The target is a nitrite reductase from Gammaproteobacteria, an enzyme of nitrite reduction, and the sequence shown may be only one domain of it. The binder is a minibinder of 72 residues.

Target sequence: MENWTTVCSQEDLTPNAGVCAKVADHQVAIFYCKRSDKIYGLSNFDPIGKANVMSRGIIGSLSGEPYVASPLYKQHYHLETGACLEEPEHALTRFEVRRQGNDIQVLAPEALAS

Starting binder sequence: SPPIFNKESYTVEDFRELKEALREGLLPEIMAQMSEEEIREAFKKALKEAKSDELREAILDALDAFNRALAQ

Computed backbone of the complex, before any changes:
Amino acid sequence: MENWTTVCSQEDLTPNAGVCAKVADHQVAIFYCKRSDKIYGLSNFDPIGKANVMSRGIIGSLSGEPYVASPLYKQHYHLETGACLEEPEHALTRFEVRRQGNDIQVLAPEALAS
Amino acid sequence: SPPIFNKESYTVEDFRELKEALREGLLPEIMAQMSEEEIREAFKKALKEAKSDELREAILDALDAFNRALAQ
């Protein structure tokens, strides 16, 4: 059984930027790319900068692929996969996100439920 | 003078003042005292040491202003 958590509405997203939502014990950065009309969910924790900053990252495009740059150290993380361009051994954890009507939902990590 | 990274600890107001200084075009004065790399390390340290969500948010707002000023 999938556990989708509503975290905000479409109007709460900032075009071409990120917002941070808490899902269980995770900080999830949700990025909205207006031109493509796509939303992406990645961990807010920058594993290189060792800080919860990715929602403040700068969205851009590199060779036609969508990236977000860390606001601390400028490493580029692919928005779909979380893979770091400059240091491929690092990645942001990817979270599935969807629209359900006007709701923005994140697939919560599976928990041990009774 | 810009109230940046010359103290053992910082308050919300310190970072709000830094944000406003950056928005007012004082990046050259700040960078006369510290390199970009030193400033980024100081932001990282401040974020690690912050003990309240209000302080973390103020630090992030100042970091955003810094990155916008650099993009000029």

The site on the target is mostly loop: Gly49, Lys50, Ala51, Asn52, Val53, Arg56, Pro71, Leu72 and Tyr73, with Lys74 on an adjoining strand. It combines positive charge (Lys50, Arg56, Lys74), small greasy surfaces (Ala51, Val53, Leu72), an aromatic ring (Tyr73) and exposed backbone.

The starting binder meets this site with its third and fourth helices. On helix 3, Glu36 forms a salt bridge with target Lys74, Arg40 hydrogen-bonds to the backbone of target Pro71 and Leu72, Glu41 hydrogen-bonds to target Tyr73, and Lys44, Leu47 and Lys48 lie against Tyr73, Leu72 and Lys50 respectively. On helix 4, Glu57 and Asp61 both pair with target Arg56, Leu60 covers Val53 and Arg56, Leu63 covers Pro71 and Leu72, and Asn67 hydrogen-bonds to the backbone of Pro71. Nothing here has been measured: the structures are models, and each binding outcome is a computational estimate based on the predicted interface. Each candidate below is built from the current lead, which at the outset is the starting binder.

Candidate Glu57Lys, binder against the target: a large predicted regression from the current lead, which is retained. In the lead, Glu57 on helix 4 forms a salt bridge with target Arg56. Lysine reverses the charge, and the model no longer settles on a reliable placement for the binder. The likely reason is repulsion, since a positive side chain now faces a positive target residue.

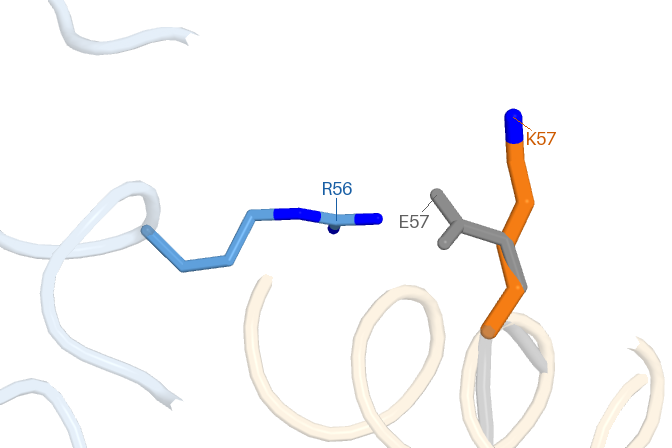
Close-up of Glu57Lys near target Arg56, with the old side chain in gray, the new one in orange and the target in blue; the variant is laid onto the earlier design's pose. These views use one predicted model apiece and draw its polar contacts as dashes; only those that persist from model to model count as bonds in the text.

The candidate with Phe43Leu and Leu60Tyr should bind the target far less tightly than the current lead, according to the prediction, and is not carried forward. Phe43, on helix 3, only grazes target Leu72. Leu60, on helix 4, covers target Val53 and Arg56, and its backbone also hydrogen-bonds to Arg56. With both substitutions the predicted complex is too uncertain for new contacts to be read. Tyrosine is bulkier and more polar than leucine, which may suit the Val53 surface poorly, but the pair cannot be separated.

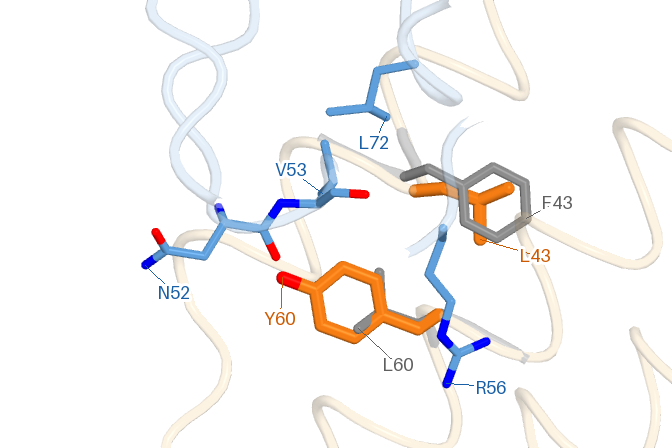
Close-up of Leu60Tyr and Phe43Leu near target Asn52, Val53, Arg56 and Leu72, with the variant laid onto the earlier design's pose.

Seemingly, the affinity of the Leu47Ile and Asp61Trp candidate for the target, compared with that of the current lead, is much lower in the prediction; the lead stays in place. Leu47, on helix 3, rests on target Leu72, and Asp61, on helix 4, forms a salt bridge with target Arg56. The variant yields no dependable interface. Tryptophan is large and uncharged, so it cannot replace the ionic partner that Arg56 has in the lead. That is a plausible cause, although the isoleucine may contribute.

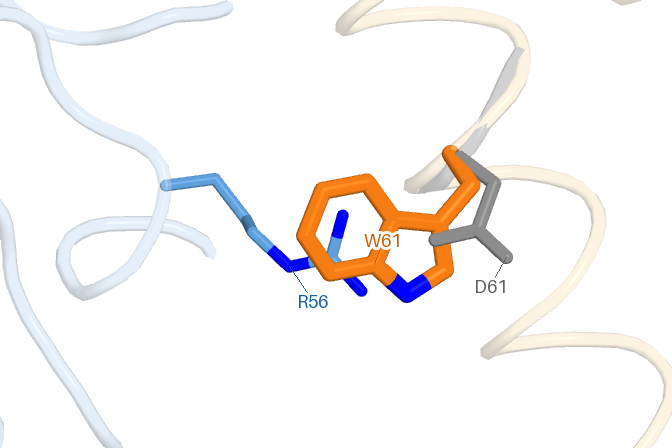
Close-up of Asp61Trp near target Arg56, with the variant laid onto the earlier design's pose.

In silico, the affinity of the Leu47Ile and Glu57Gly candidate declines relative to the current lead, a plain loss rather than a drastic one, and the lead is kept. Here the new contacts can be read. Residue 47 shifts from target Leu72 to target Val53, so isoleucine still finds a greasy neighbor, though a different one. At position 57 the salt bridge with target Arg56 is gone, and glycine makes only slight contact with it. Loss of the charged side chain may account for part of the decline, but the two effects are not isolated.

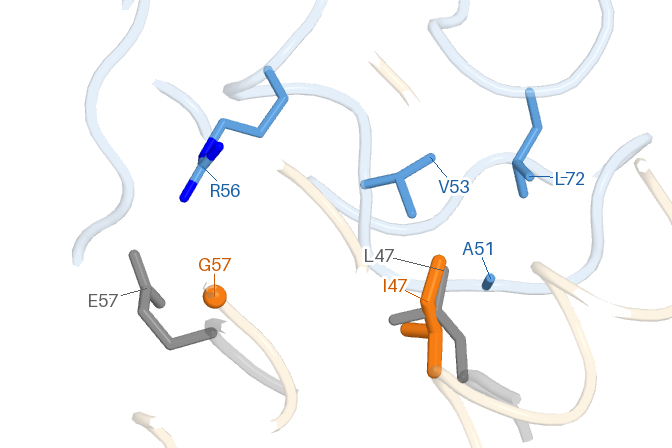
Close-up of Leu47Ile and Glu57Gly near target Ala51, Val53, Arg56 and Leu72.

In the presence of Asp61Pro, predicted binding to the target appears severely diminished, and the current lead stands. This substitution acts alone at the helix 4 position where Asp61 pairs with target Arg56. Proline carries no charge, so that salt bridge cannot form, and the model finds no trustworthy arrangement of the two chains. The inference is that Arg56 needs an acidic partner here.

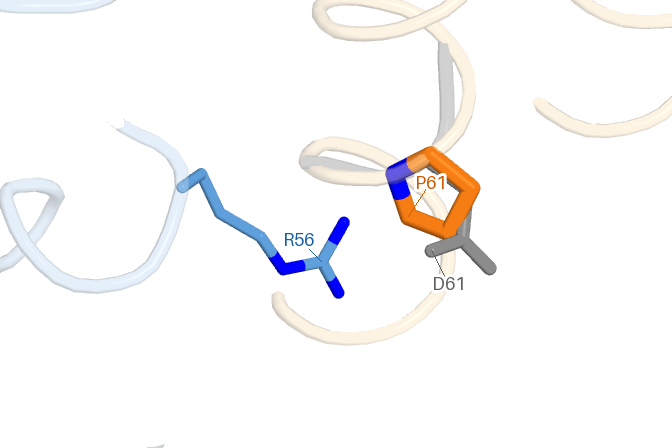
Close-up of Asp61Pro near target Arg56, with the variant laid onto the earlier design's pose.

Candidate Glu36Val and Arg40Tyr, binder against the target: again a large predicted regression from the current lead, which remains the basis for further work. Both residues are on helix 3. Glu36 forms a salt bridge with target Lys74, while the side chain of Arg40 hydrogen-bonds to the backbone of target Pro71 and Leu72, despite lying close to the like-charged Lys74. No stable interface is predicted for the double variant. Valine cannot answer the charge of Lys74, a probable contributor; what the tyrosine does cannot be told from this pair.

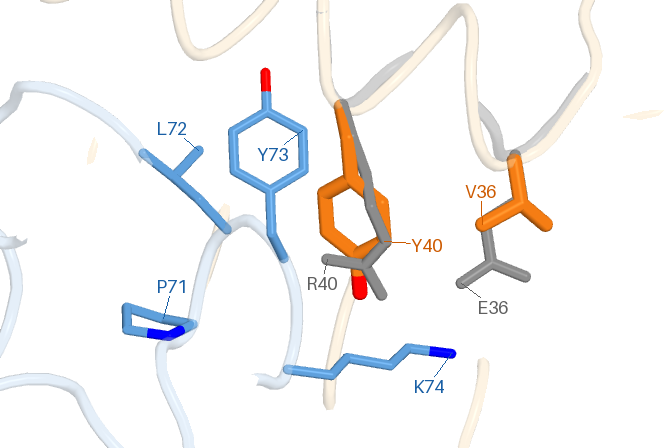
Close-up of Arg40Tyr and Glu36Val near target Pro71, Leu72, Tyr73 and Lys74, with the variant laid onto the earlier design's pose.

The candidate with Leu60Ser and Leu63Arg should bind the target much less tightly than the current lead, by the same kind of estimate, and is set aside. These helix 4 leucines supply greasy surface: Leu60 against target Val53 and Arg56, Leu63 against target Pro71 and Leu72. Serine is small and polar, and arginine is charged. With both in place the predicted pose is unreliable. Losing so much hydrophobic surface probably weakens the interface, though the share of each substitution is unknown.

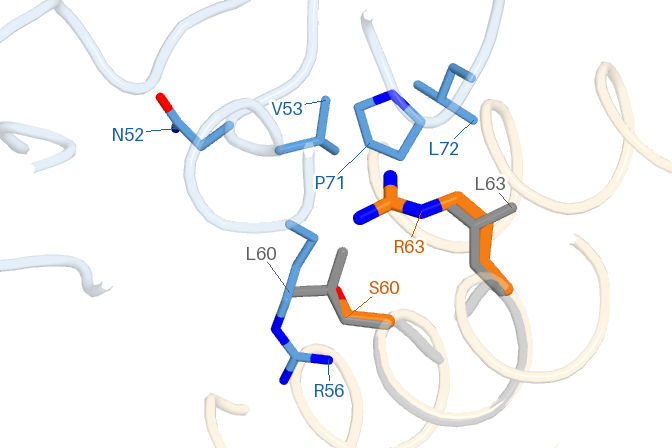
Close-up of Leu60Ser and Leu63Arg near target Asn52, Val53, Arg56, Pro71 and Leu72, with the variant laid onto the earlier design's pose.

Seemingly, the affinity of the Phe43Arg candidate for the target, compared with that of the current lead, is far lower in the prediction, so the lead does not change. Phe43 has only a marginal contact with target Leu72, yet arginine at this helix 3 position leaves the model without a convincing complex. Exchanging a greasy aromatic side chain for a charged one is a drastic change of character, but so slight a contact does not by itself explain so large a loss.

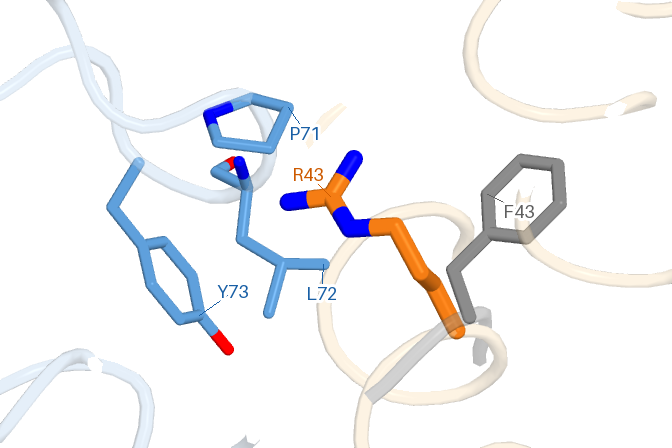
Close-up of Phe43Arg near target Pro71, Leu72 and Tyr73, with the variant laid onto the earlier design's pose.

In silico, the affinity of the Glu36Tyr candidate declines steeply relative to the current lead, which is kept. The substitution stands alone, at the helix 3 residue whose carboxylate pairs with target Lys74. Tyrosine is polar and aromatic but has no negative charge to offer. The binder's placement becomes uncertain, and the missing salt bridge is the simplest explanation.

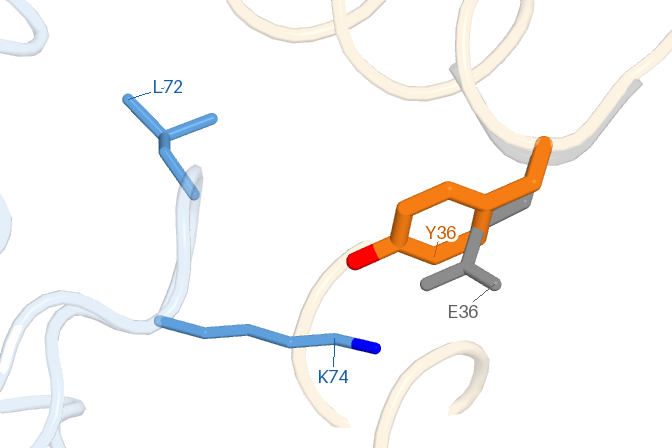
Close-up of Glu36Tyr near target Leu72 and Lys74, with the variant laid onto the earlier design's pose.

In the presence of Leu63Ile and Asn67Leu, predicted binding to the target appears greatly diminished, and the current lead is unchanged. On helix 4, Leu63 lies against target Pro71 and Leu72, and the side chain of Asn67 hydrogen-bonds to the backbone of Pro71. The variant gives no interface that can be read with confidence. Isoleucine remains greasy, whereas leucine at position 67 cannot make the side-chain hydrogen bond. That loss may matter more, but the test does not separate them.

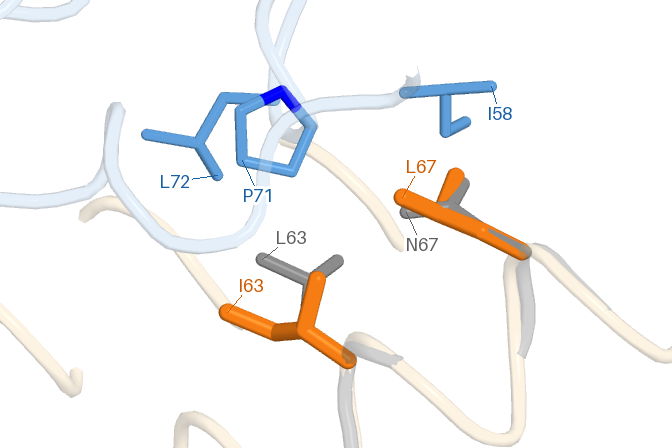
Close-up of Asn67Leu and Leu63Ile near target Ile58, Pro71 and Leu72, with the variant laid onto the earlier design's pose.

Candidate Lys48Gln and Glu57Asp, binder against the target: a clear predicted improvement on the current lead, and it becomes the new lead. On helix 3, Lys48 had rested against target Lys50; Gln48 instead hydrogen-bonds to the backbone of Lys50. On helix 4, Asp57 has only a faint contact with target Arg56, where Glu57 had a salt bridge. Lys44, itself unchanged, now also packs against target Leu72. Replacing a positive side chain beside Lys50 with a neutral polar one probably helps, but neither substitution can claim the gain alone.

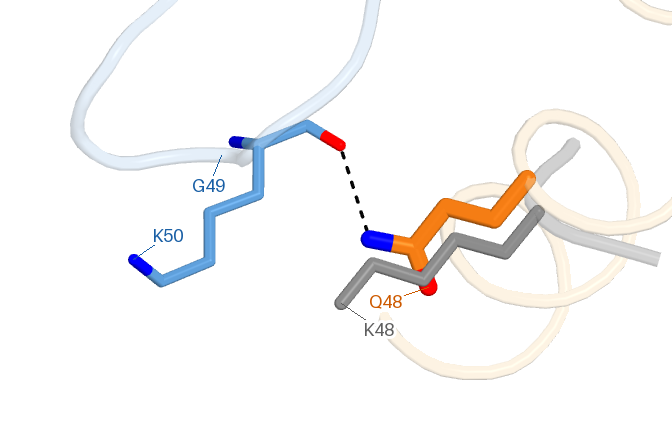
Close-up of Lys48Gln near target Gly49 and Lys50.

The candidate with Arg56Gln should bind the target about as well as the current lead, in the model's estimate, so it is not adopted. This is the binder's own Arg56, on helix 4, not the target residue of the same number. In the lead it has no steady contact with the target, and glutamine there does no more than brush target Asn52. A residue at the margin of the interface would be expected to tolerate such a change.

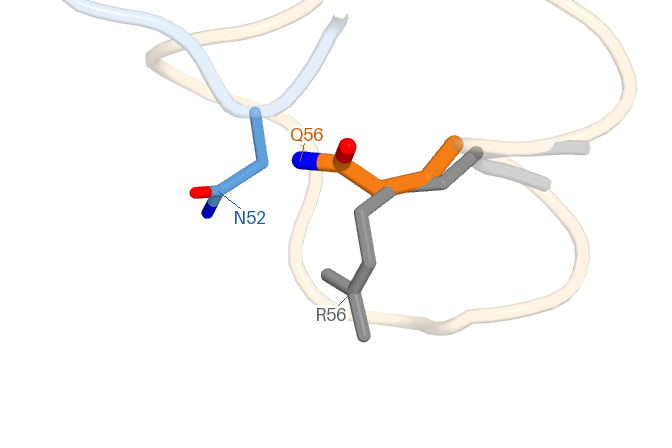
Close-up of Arg56Gln on the binder near target Asn52.

Seemingly, the affinity of the Glu36Val candidate for the target, compared with that of the current lead, is much lower in the prediction, and the lead holds. Valine was tried here earlier alongside Arg40Tyr; now it is tested alone. The salt bridge between Glu36 and target Lys74 cannot survive, and no reliable pose replaces it. Valine alone is therefore enough for a large predicted loss, consistent with a need for negative charge opposite Lys74.

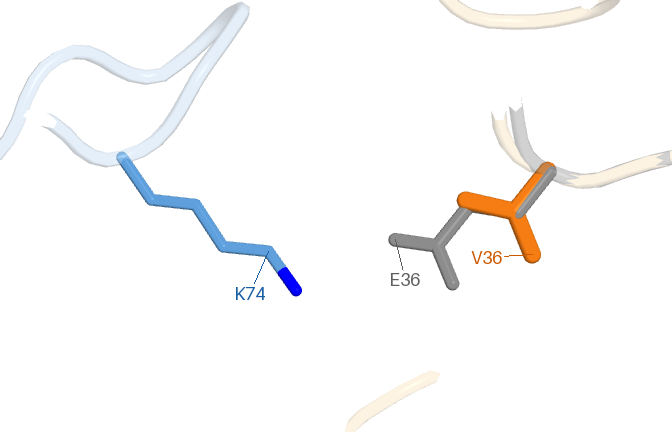
Close-up of Glu36Val near target Lys74, with the variant laid onto the earlier design's pose.

In silico, the affinity of the Arg40Lys and Phe43Ala candidate declines sharply relative to the current lead, which is retained. The listed contacts barely change. Lys40 keeps the hydrogen bonds to the backbone of target Pro71 and Leu72 and also packs against Leu72, while Ala43, like Phe43, only skims Leu72. These contacts do not explain the size of the loss. Alanine is much smaller than phenylalanine, which may matter in a way the contacts do not show.

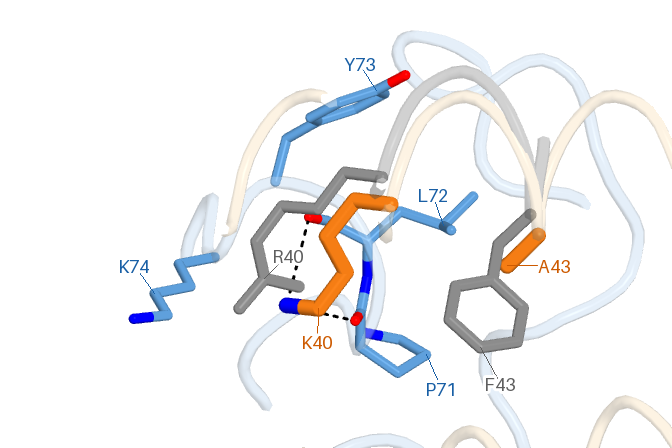
Close-up of Arg40Lys and Phe43Ala near target Pro71, Leu72, Tyr73 and Lys74.

In the presence of Arg40Gln and Lys44Met, predicted binding to the target appears strongly diminished, and the current lead carries on. Both residues are on helix 3. Arg40 hydrogen-bonds to the backbone of target Pro71 and Leu72, and Lys44 packs against target Gly49, Leu72 and Tyr73. The variant has no well-defined interface. Both substitutions remove a positive charge, which may be unfavorable here, but which of them does the harm remains open.

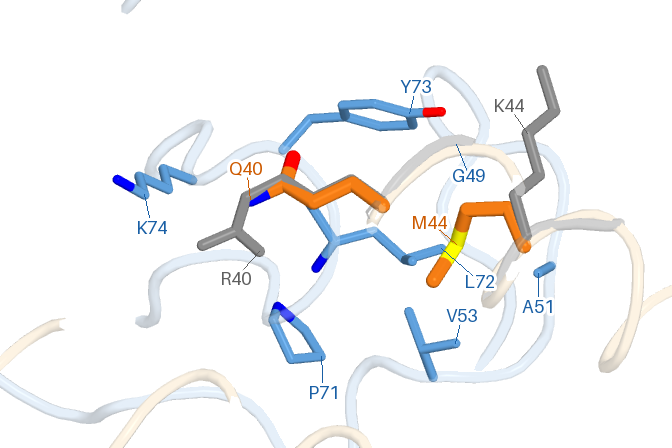
Close-up of Lys44Met and Arg40Gln near target Gly49, Ala51, Val53, Pro71, Leu72, Tyr73 and Lys74, with the variant laid onto the earlier design's pose.

Candidate Leu47Lys and Asn67Phe, binder against the target: a large predicted regression from the current lead, which stays as it is. In this lead, Leu47 on helix 3 packs against target Ala51, and Asn67 on helix 4 hydrogen-bonds to the backbone of target Pro71. Lysine places a charge where a greasy side chain had been, and phenylalanine cannot replace the polar side chain of asparagine. Either change could plausibly cost binding; together they leave the model undecided about the pose.

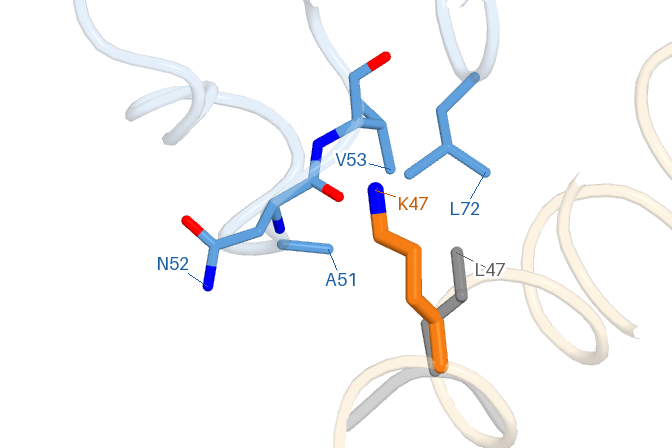
Close-up of Leu47Lys near target Ala51, Asn52, Val53 and Leu72, with the variant laid onto the earlier design's pose.

The candidate with Phe43Met and Asn67Gln should bind the target far less tightly than the current lead, as computed, and is not carried forward. Methionine keeps position 43 greasy but removes the aromatic ring that grazes target Leu72. Glutamine keeps the amide of Asn67 on a longer side chain, yet no dependable contact with target Pro71 can be read. The extra length may be unwelcome, but the pairing leaves the cause unsettled.

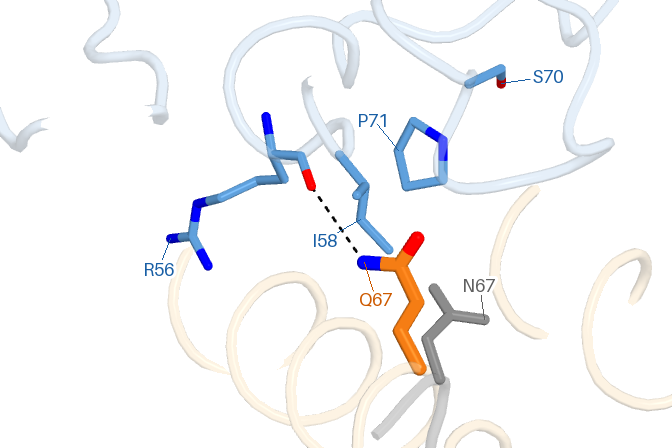
Close-up of Asn67Gln near target Arg56, Ile58, Ser70 and Pro71.

Seemingly, the affinity of the Glu41Tyr candidate for the target, compared with that of the current lead, is far lower in the prediction, and the lead is unaltered. Glu41, on helix 3, hydrogen-bonds to target Tyr73. Tyrosine is bulkier and has no acidic group, and with it the predicted complex loses definition. Size, lost charge or both could be responsible.

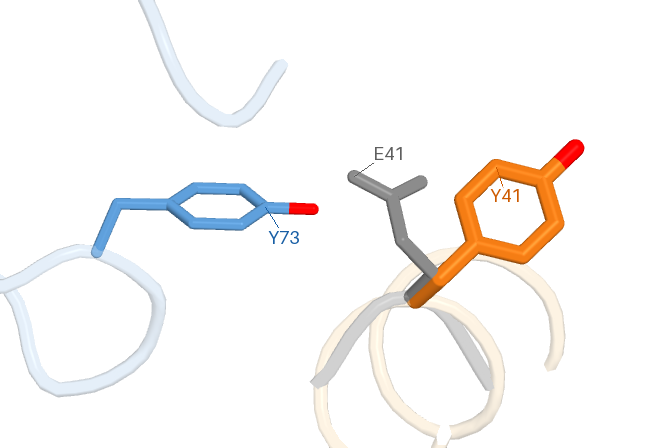
Close-up of Glu41Tyr near target Tyr73, with the variant laid onto the earlier design's pose.

In silico, the affinity of the Glu41Asp candidate improves plainly over the current lead, and it takes over as lead. Asp41 keeps the hydrogen bond to target Tyr73 with a shorter acidic side chain. Arg40, next to it on helix 3, now also packs against target Lys74. The acid is preserved and the bulk reduced, which may be why this position accepts aspartate but not tyrosine.

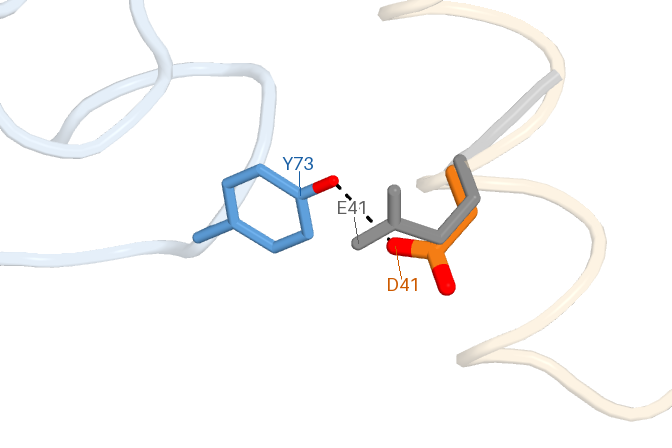
Close-up of Glu41Asp near target Tyr73.

The best design overall is this one, which carries Glu41Asp, Lys48Gln and Glu57Asp relative to the starting binder. It is predicted to bind far better than the start, and its modelled interface is confident.

Final binder sequence: SPPIFNKESYTVEDFRELKEALREGLLPEIMAQMSEEEIRDAFKKALQEAKSDELRDAILDALDAFNRALAQ

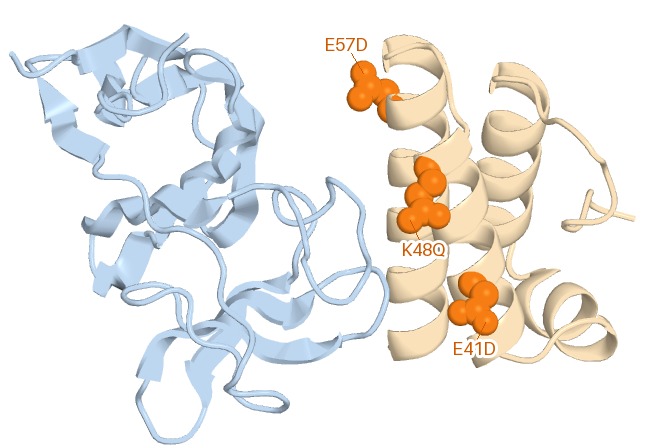
The whole final complex, with the target in pale blue, the binder in pale orange and the side chains that differ from the start shown as orange spheres.

Taken together, the predictions favor a binder whose acidic side chains answer the target's positive residues. Position 36 needs a negative charge opposite target Lys74: valine and tyrosine, each tested alone, both cost heavily. Position 61 likewise favors aspartate opposite target Arg56, with proline alone enough for a large loss. Position 57 is subtler. Lysine is strongly disfavored, but aspartate appears in an improved design despite barely touching Arg56, so a close salt bridge there does not seem essential. At position 41, a short acid that reaches target Tyr73 is preferred, and tyrosine is to be avoided.

Around target Ala51, Val53, Pro71 and Leu72, the final interface relies on leucine at positions 47, 60 and 63. Polar or charged replacements occur only in losing pairs, as do isoleucine at 47 and 63 and tyrosine at 60, so the preference for leucine is reasonable but not isolated. Phenylalanine at position 43 is best left alone: arginine fails by itself in the predictions, and leucine, alanine and methionine all fall in losing pairs, for reasons the contacts do not reveal.

The exposed backbone calls for polar side chains that can hydrogen-bond: arginine at 40 and asparagine at 67 for the Pro71 and Leu72 stretch, and glutamine at 48 for Lys50. The case for glutamine rests on a paired change, and every alternative at 40 and 67 was also tested in company. Lysine at 44, which packs against Gly49, Leu72 and Tyr73, is likewise worth keeping, with the same reservation. Binder position 56, at the margin, appears free to vary between arginine and glutamine.